# Reshaping a nanobody against the phosphocarrier protein HPr

An arginine stood out on the helical side of the binding site, a positive charge in the company of glutamates and valines. Beside that helix ran a β-strand whose backbone was available for hydrogen bonding. The site belonged to the phosphocarrier protein HPr from Halobacteria, and the binder was a nanobody of 125 residues.

Target sequence: MAAKSATVVVEHETGLHARPASMFVQTASKFETDISVRKAGGETEVDAKSSIAVLSLGVGPDEEIVITADGNDGEQAVERLVELVRNDFDLDT

Starting nanobody: QVQLVESGGGLVQAGGSLRLACIASGRTSRVLAMAWFRQAPGKEREFVAAIILSDGSAYYGESVKGRFTISRDNAKNTVYLQMNRLKPEDTAVYFCAAGTVIHWEIGSERWYRFWGQGTQVTVSS

Backbone model:
Amino acid sequence: MAAKSATVVVEHETGLHARPASMFVQTASKFETDISVRKAGGETEVDAKSSIAVLSLGVGPDEEIVITADGNDGEQAVERLVELVRNDFDLDT
Amino acid sequence: QVQLVESGGGLVQAGGSLRLACIASGRTSRVLAMAWFRQAPGKEREFVAAIILSDGSAYYGESVKGRFTISRDNAKNTVYLQMNRLKPEDTAVYFCAAGTVIHWEIGSERWYRFWGQGTQVTVSS
């Protein structure tokens, strides 16, 4: 299955840290597929299911992330995470 | 908040050309992609073209491939649609759109959060 990627801006004032990071990781962990995330413009791809890894990216406010997944539920995983991020982490997941 | 203002519409004879412009203002650093959609009377809004602002990658709807060209000038926060070999079927209100998401369904309205008010293009036979 081909991998799917989407890019989204993290608008939250804390960037992808604290509660936003926790929600991102919890949401990613609901899917069986492997999910990776990186900063746009960067090459370091990390496991979206790892809190330590996600925090290590250092994503600040108004920075862009690229979310990638493949496998059977990869499209659903990417879209769910994109919606979480674009709605400023206000969704129950 | 991002505001989009379209310009360049008007009346043109079939076979002619028009160039539309869309100027973005406000918090434009959040905009990752811009697009043109169009809506003819009594029809659903249709994808025309999109451009990814970071690298200039362009995408086109089937009905306009080879006739329309989308381009960008990031210094001016402006996107252009060059429309050549216009047909009466191209008559529509053309809307500029901008999004904070780049998704593989680049032509889906879902991914465009900000919209202009539209500019009329009328192609006479």
């Amino acid at each position: 299955m081909a991998a799917k990627s989407a890019t989204v801006v993290v608008e939250h004032e804390t960037g992808l840290h604290a509660r936003p990071a926790s929600m991102f990781v919890q949401t990613a962990s609901k899917f069986e597929t492997d999910i990776s995330v990186r900063k746009a413009g960067g090459e370091t791809e990390v496991d979206a299911k790892s809190s330590i890894a996600v925090l290590s990216l250092g994503v600040g406010p108004d920075e862009e992330i690229v979310i990638t997944a493949d496998g059977n539920d990869g499209e659903q995983a990417v879209e769910r995470l994109v919606e979480l991020v674009r709605n400023d982490f206000d969704l129950d997941t | 908040q991002v505001q989009l203002v379209e310009s360049g519409g008007g009346l043109v004879q079939a076979g002619g050309s028009l160039r539309l412009a869309c100027i973005a203002s406000g918090r434009t650093s959040r905009v990752l992609a811009m697009a043109w959609f169009r809506q003819a009377p009594g029809k659903e809004r249709e994808f025309v073209a999109a451009i990814i602002l970071s690298d200039g990658s362009a995408y086109y709807g089937e009905s306009v491939k080879g006739r329309f060209t989308i381009s960008r000038d990031n210094a001016k926060n402006t996107v252009y649609l060059q429309m050549n070999r216009l047909k009466p079927e191209d008559t529509a209100v053309y809307f500029c759109a901008a999004g904070t998401v780049i998704h593989w369904e680049i032509g889906s309205e879902r991914w465009y959060r900000f919209w202009g008010q539209g500019t009329q293009v009328t192609v006479s036979s």

All structures and all gains or losses in binding were computed, and none was checked by experiment. Residues are numbered sequentially along each chain, not by an antibody scheme.

In the starting model, the nanobody's CDR3 loop paired with the target strand at T7 and V9 and reached across the helix from E75 to R86. CDR1 met the same strand and the nearby target residues E11, D62 and E64. Each mutant was made from the running best, initially this design, and compared with it.

## Mutant 1: L32T/V101Q

The double substitution L32T/V101Q was predicted to destabilize the complex severely. In the starting design, L32 of CDR1 had rested against target T7, V8, V9 and E64, while V101 of CDR3 had touched target V8, V82 and R86. The mutant could not be placed reliably on the target. Polar side chains plausibly suited this valine-rich surface poorly, although the effects of the two substitutions could not be separated. The starting design remained the running best.

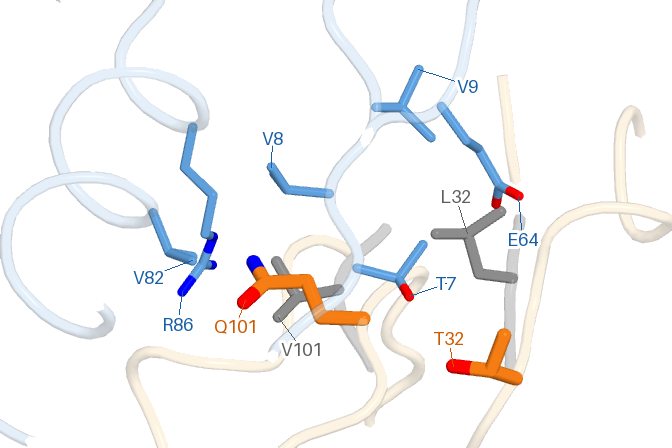
Nanobody L32T/V101Q beside target T7, V8, V9, E64, V82 and R86, with old side chains in gray, new ones in orange and target residues in blue. These views use one predicted model apiece and draw its polar contacts as dashes; the description keeps to bonds found in a majority of the models.

## Mutant 2: T100S

With T100S in CDR3, predicted affinity rose. Threonine had formed a main-chain hydrogen bond with the backbone of target V9. Serine preserved that bond and also settled against V9, suggesting that removing the branching methyl group allowed a closer fit. The gain came despite the loss of a salt bridge between nanobody R27 and target D62. T100S was carried forward.

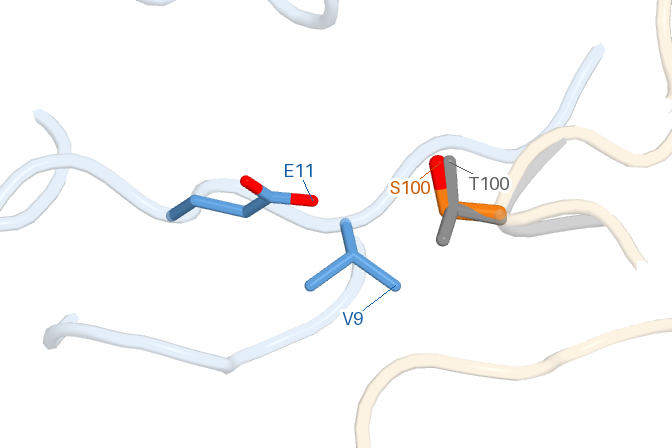
Nanobody T100S with target V9 and E11.

## Mutant 3: S54R/G99S

The S54R/G99S mutant far outperformed the running best in silico. In CDR2, S54 had made no lasting contact with the target, whereas the longer, positively charged arginine formed a salt bridge with target E64. Position 99 in CDR3 had no persistent target contact as either glycine or serine. Elsewhere, nanobody R113 gained a hydrogen bond to the backbone of target R86.

The salt bridge was the most visible change, but replacing a flexible glycine might also have steadied CDR3. Neither substitution could be credited alone, and both entered the running best.

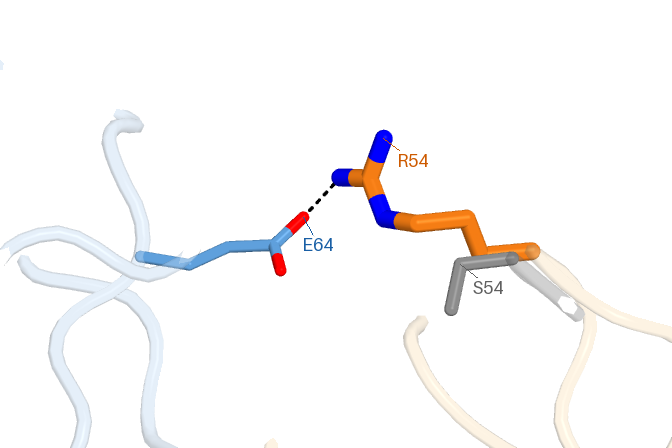
Nanobody S54R with target E64.

## Mutant 4: L32R

Predicted binding was greatly reduced by L32R. The CDR1 leucine had covered target T7, V8, V9 and E64, and with arginine in its place no dependable model of the complex emerged. Although target E64 offered an opposite charge, the position seemed to call for a compact nonpolar group against the strand. Leucine was retained.

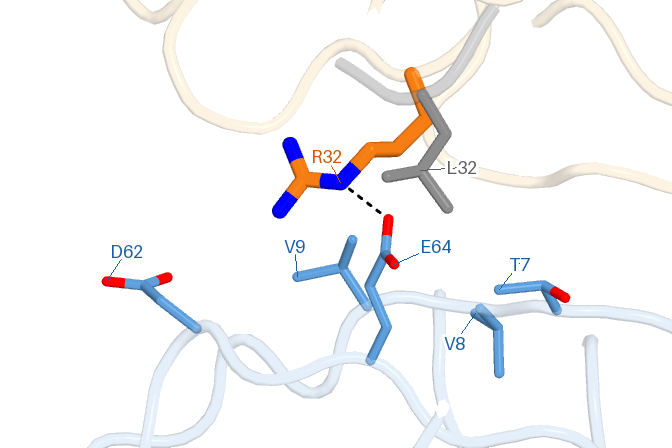
Nanobody L32R with target T7, V8, V9, D62 and E64.

## Mutant 5: S100T

The reversion S100T was predicted to diminish binding. Threonine maintained the backbone hydrogen bond with target V9 but gave up the close packing that serine had made there. This mirrored the earlier comparison, now in the presence of S54R/G99S, and supported the inference that a β-branched side chain fitted less well. Serine stayed.

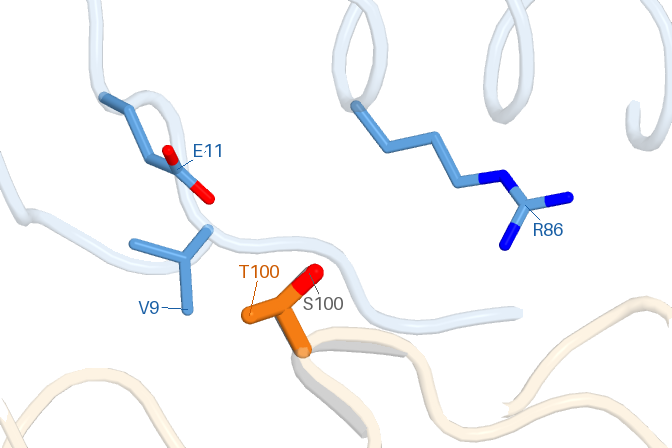
Nanobody S100T with target V9, E11 and R86.

## Mutant 6: R110K/R113Y

Predicted affinity fell when R110K/R113Y was introduced into CDR3. Nanobody R110 had formed salt bridges with target E79 and E83 and a backbone hydrogen bond to target R86, despite lying near that residue's positive charge. Lysine held none of these contacts. At position 113, tyrosine leaned on target R86 instead of hydrogen bonding to its backbone, and nanobody W111 lost its packing against target V82 and R86.

Conserving the charge at 110 was therefore insufficient to preserve this network in the double mutant, though either substitution could have disturbed it. Both were discarded.

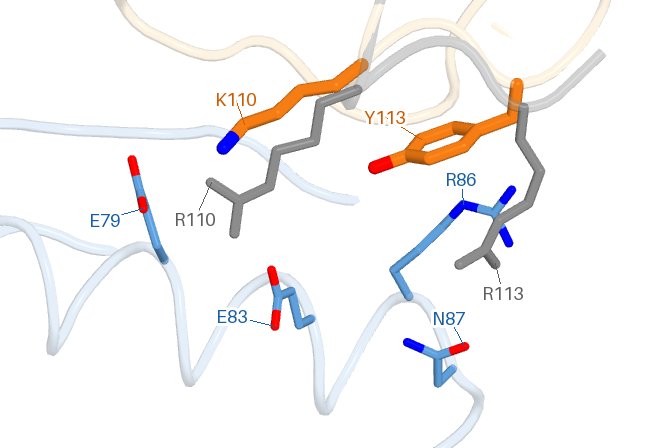
Nanobody R110K/R113Y with target E79, E83, R86 and N87.

## Mutant 7: W111Y

The W111Y mutant underperformed in silico by a wide margin. The CDR3 tryptophan had spread along the target helix over E79, V82, E83 and R86, while tyrosine reached only V82 and R86. A close approach of like charges, nanobody R110 and target R86, also disappeared, without rescuing the mutant. The broad indole ring probably provided coverage that a smaller aromatic ring could not, and it was kept.

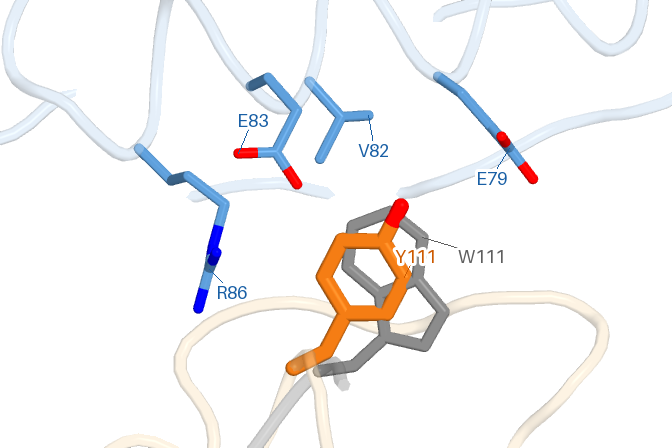
Nanobody W111Y with target E79, V82, E83 and R86.

## Mutant 8: W104F

W104F was predicted to diminish binding sharply. This CDR3 tryptophan had spanned strand and helix, touching target K4 and S5 on one side and E75, V78 and E79 on the other. With phenylalanine, the nanobody's position on the target became uncertain. Aromatic character alone was apparently insufficient, perhaps because bridging the two elements required the size and shape of an indole. The running best stood.

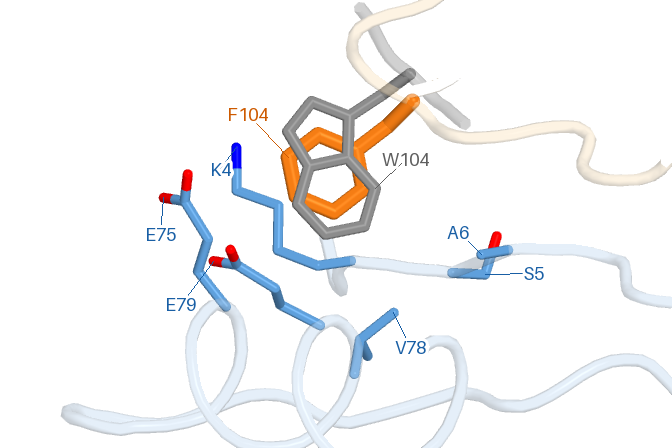
Nanobody W104F with target K4, S5, A6, E75, V78 and E79.

## Mutant 9: I102L/W104I

With I102L/W104I in CDR3, predicted affinity fell steeply. Nanobody I102 had lain against target T7 and shared a backbone hydrogen bond with it, close to where W104 joined strand to helix. No trustworthy arrangement was found for the mutant complex. Loss of the tryptophan could have been enough, given W104F, so the effect of leucine at 102 remained unknown. Neither substitution was adopted.

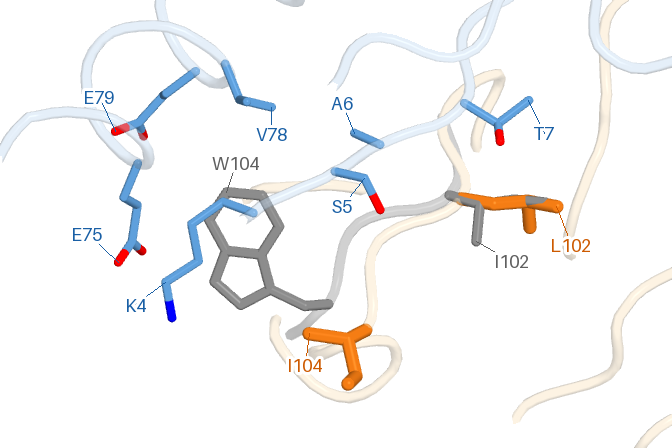
Nanobody I102L/W104I with target K4, S5, A6, T7, E75, V78 and E79.

## Mutant 10: V101L/R113Q

The CDR3 pair V101L/R113Q strongly reduced predicted binding. Leucine still touched target V82 and R86 but lacked valine's contact with V8. Glutamine at 113 hydrogen bonded to target R86, whose backbone the arginine had engaged.

The changes spread further. Nanobody R110 lost its salt bridge with target E83 and its backbone hydrogen bond to R86, while nanobody W111 gained such a bond. Target D62 exchanged nanobody R30 for R27 as its partner. A bulkier residue at 101 may have shifted the loop, but R113Q could also have contributed. The pair was dropped.

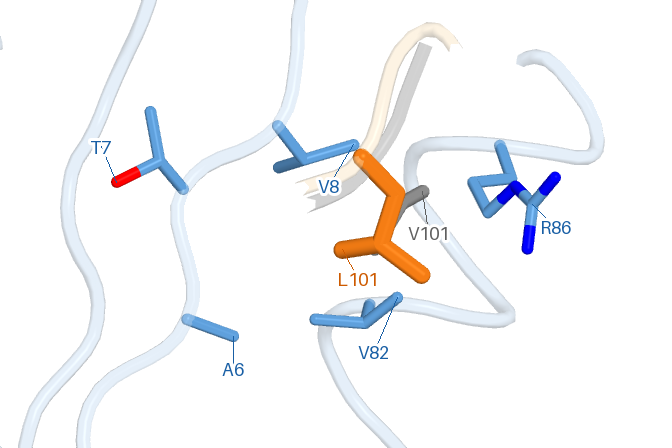
Nanobody V101L with target A6, T7, V8, V82 and R86.

## Mutant 11: S100K/V101K

S100K/V101K was predicted to destabilize the complex greatly. The original CDR3 residues had sat closely against target V8, V9, V82 and R86, and the mutant's model was too uncertain to assign new contacts. Long, charged side chains were probably hard to accommodate among these valines and beside the target's positive arginine. The individual costs were unresolved, and the running best was unchanged.

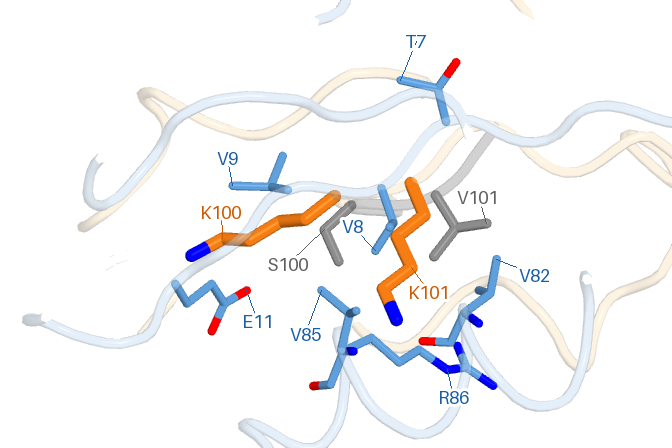
Nanobody S100K/V101K, superimposed on the earlier design's pose, with target T7, V8, V9, E11, V82, V85 and R86.

## Mutant 12: S100Y

In silico, S100Y heavily underperformed the running best. Tyrosine preserved serine's backbone hydrogen bond and packing with target V9 and added contact with target E11. The salt bridge from nanobody R27 to target D62 also returned. These contacts did not explain the loss. Together with the threonine results, however, the outcome suggested that position 100 favored a small side chain, and serine was retained.

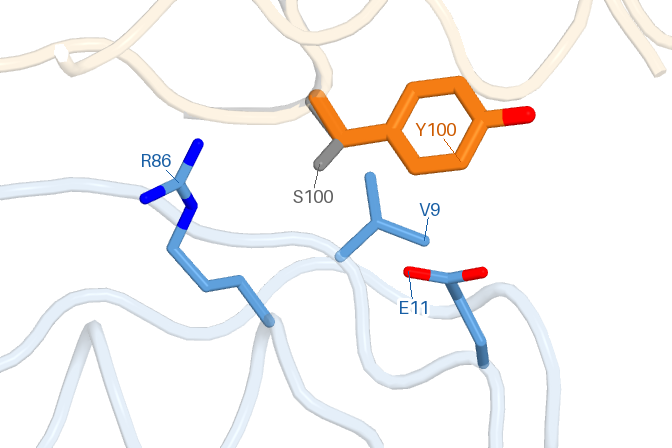
Nanobody S100Y with target V9, E11 and R86.

## Mutant 13: A33P

A33P in CDR1 was predicted to boost binding. Neither alanine nor proline made sustained contact with the target, so the effect was presumably indirect. Nanobody W111 gained a backbone hydrogen bond to target R86, while nanobody R110 lost both its salt bridge with target E83 and its unfavorable proximity to the charge of R86. Proline restricts backbone motion and may have helped to position the loops. The substitution joined the running best.

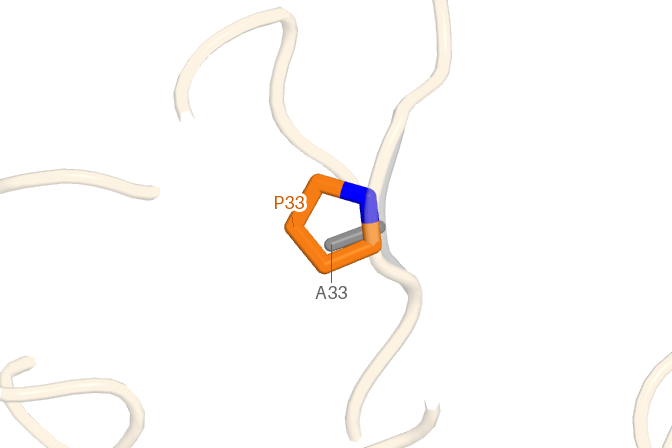
Nanobody A33P, with no target residue near enough to be drawn.

## Mutant 14: W104N

Predicted affinity dropped drastically with W104N. Tryptophan's contacts with target K4, S5, E75, V78 and E79 gave way to a complex with no well-defined binding geometry. Asparagine can donate a hydrogen bond, as an indole can, but offers little surface for packing. As with phenylalanine and isoleucine, the likely deficit was the large fused ring system. Tryptophan remained.

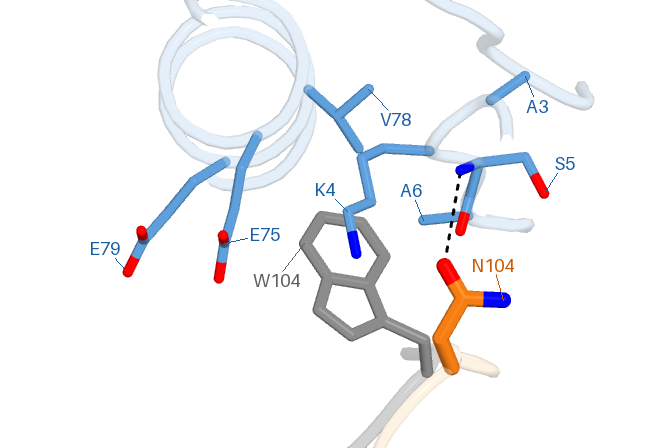
Nanobody W104N with target A3, K4, S5, A6, E75, V78 and E79.

## Mutant 15: R30A

R30A left predicted binding essentially unchanged. The CDR1 arginine had lain against target E11 and formed salt bridges with E11 and D62, whereas alanine kept only the packing. Nanobody R27 took over the salt bridges, and nanobody L32 gained contact with target V8. Compensation by the neighboring arginine probably explained the tolerance. R30A was not carried forward.

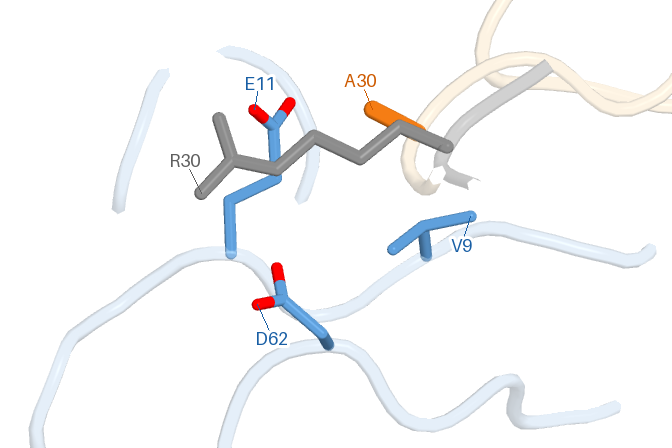
Nanobody R30A with target V9, E11 and D62.

## Mutant 16: R54K

The R54K mutant performed about as well as the running best in silico. The CDR2 arginine had formed a salt bridge with target E64, which lysine only grazed. That bridge thus appeared dispensable, a reason for caution in using it to explain the large gain from S54R/G99S. A nearby positive charge might have sufficed, or G99S might have mattered more. Arginine was kept.

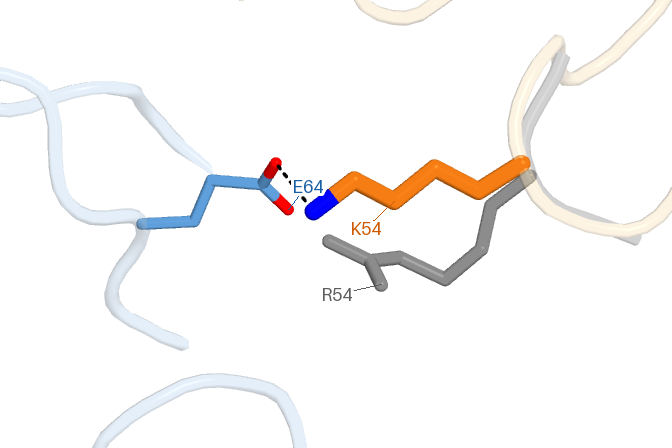
Nanobody R54K with target E64.

## The final design: A33P/S54R/G99S/T100S

The best design overall combined A33P/S54R/G99S/T100S. It far outperformed the starting nanobody in silico, and its interface was modelled with confidence.

Final nanobody: QVQLVESGGGLVQAGGSLRLACIASGRTSRVLPMAWFRQAPGKEREFVAAIILRDGSAYYGESVKGRFTISRDNAKNTVYLQMNRLKPEDTAVYFCAASSVIHWEIGSERWYRFWGQGTQVTVSS

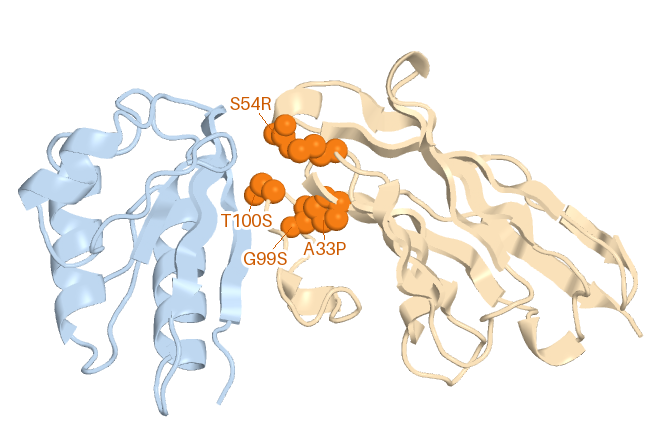
The whole final complex, with the target in pale blue, the nanobody in pale orange and side chains that differ from the start as orange spheres.

## What the predictions favored

The predictions favored a binder whose CDR3 backbone paired with target V9 and T7 through positions 100 and 102, with serine preferred to threonine or tyrosine at 100. They favored tryptophan at nanobody position 104, between strand and helix, and at 111, along the helix. Nonpolar L32 and V101 suited the target's valines, although V101 was changed only alongside other residues.

Around this core, nanobody R110 and R113 engaged the target helix near E79 and R86 and were best left together, while H103, never varied, hydrogen bonded to target E79. The salt bridges from nanobody positions 30 and 54 were individually expendable. Proline at 33 improved predicted binding without steady target contact, and S54R/G99S improved it as a pair.

The changes to avoid, according to the predictions, were shrinking either tryptophan, adding bulk at nanobody position 100, and placing polar or charged side chains against the target's valine-rich center.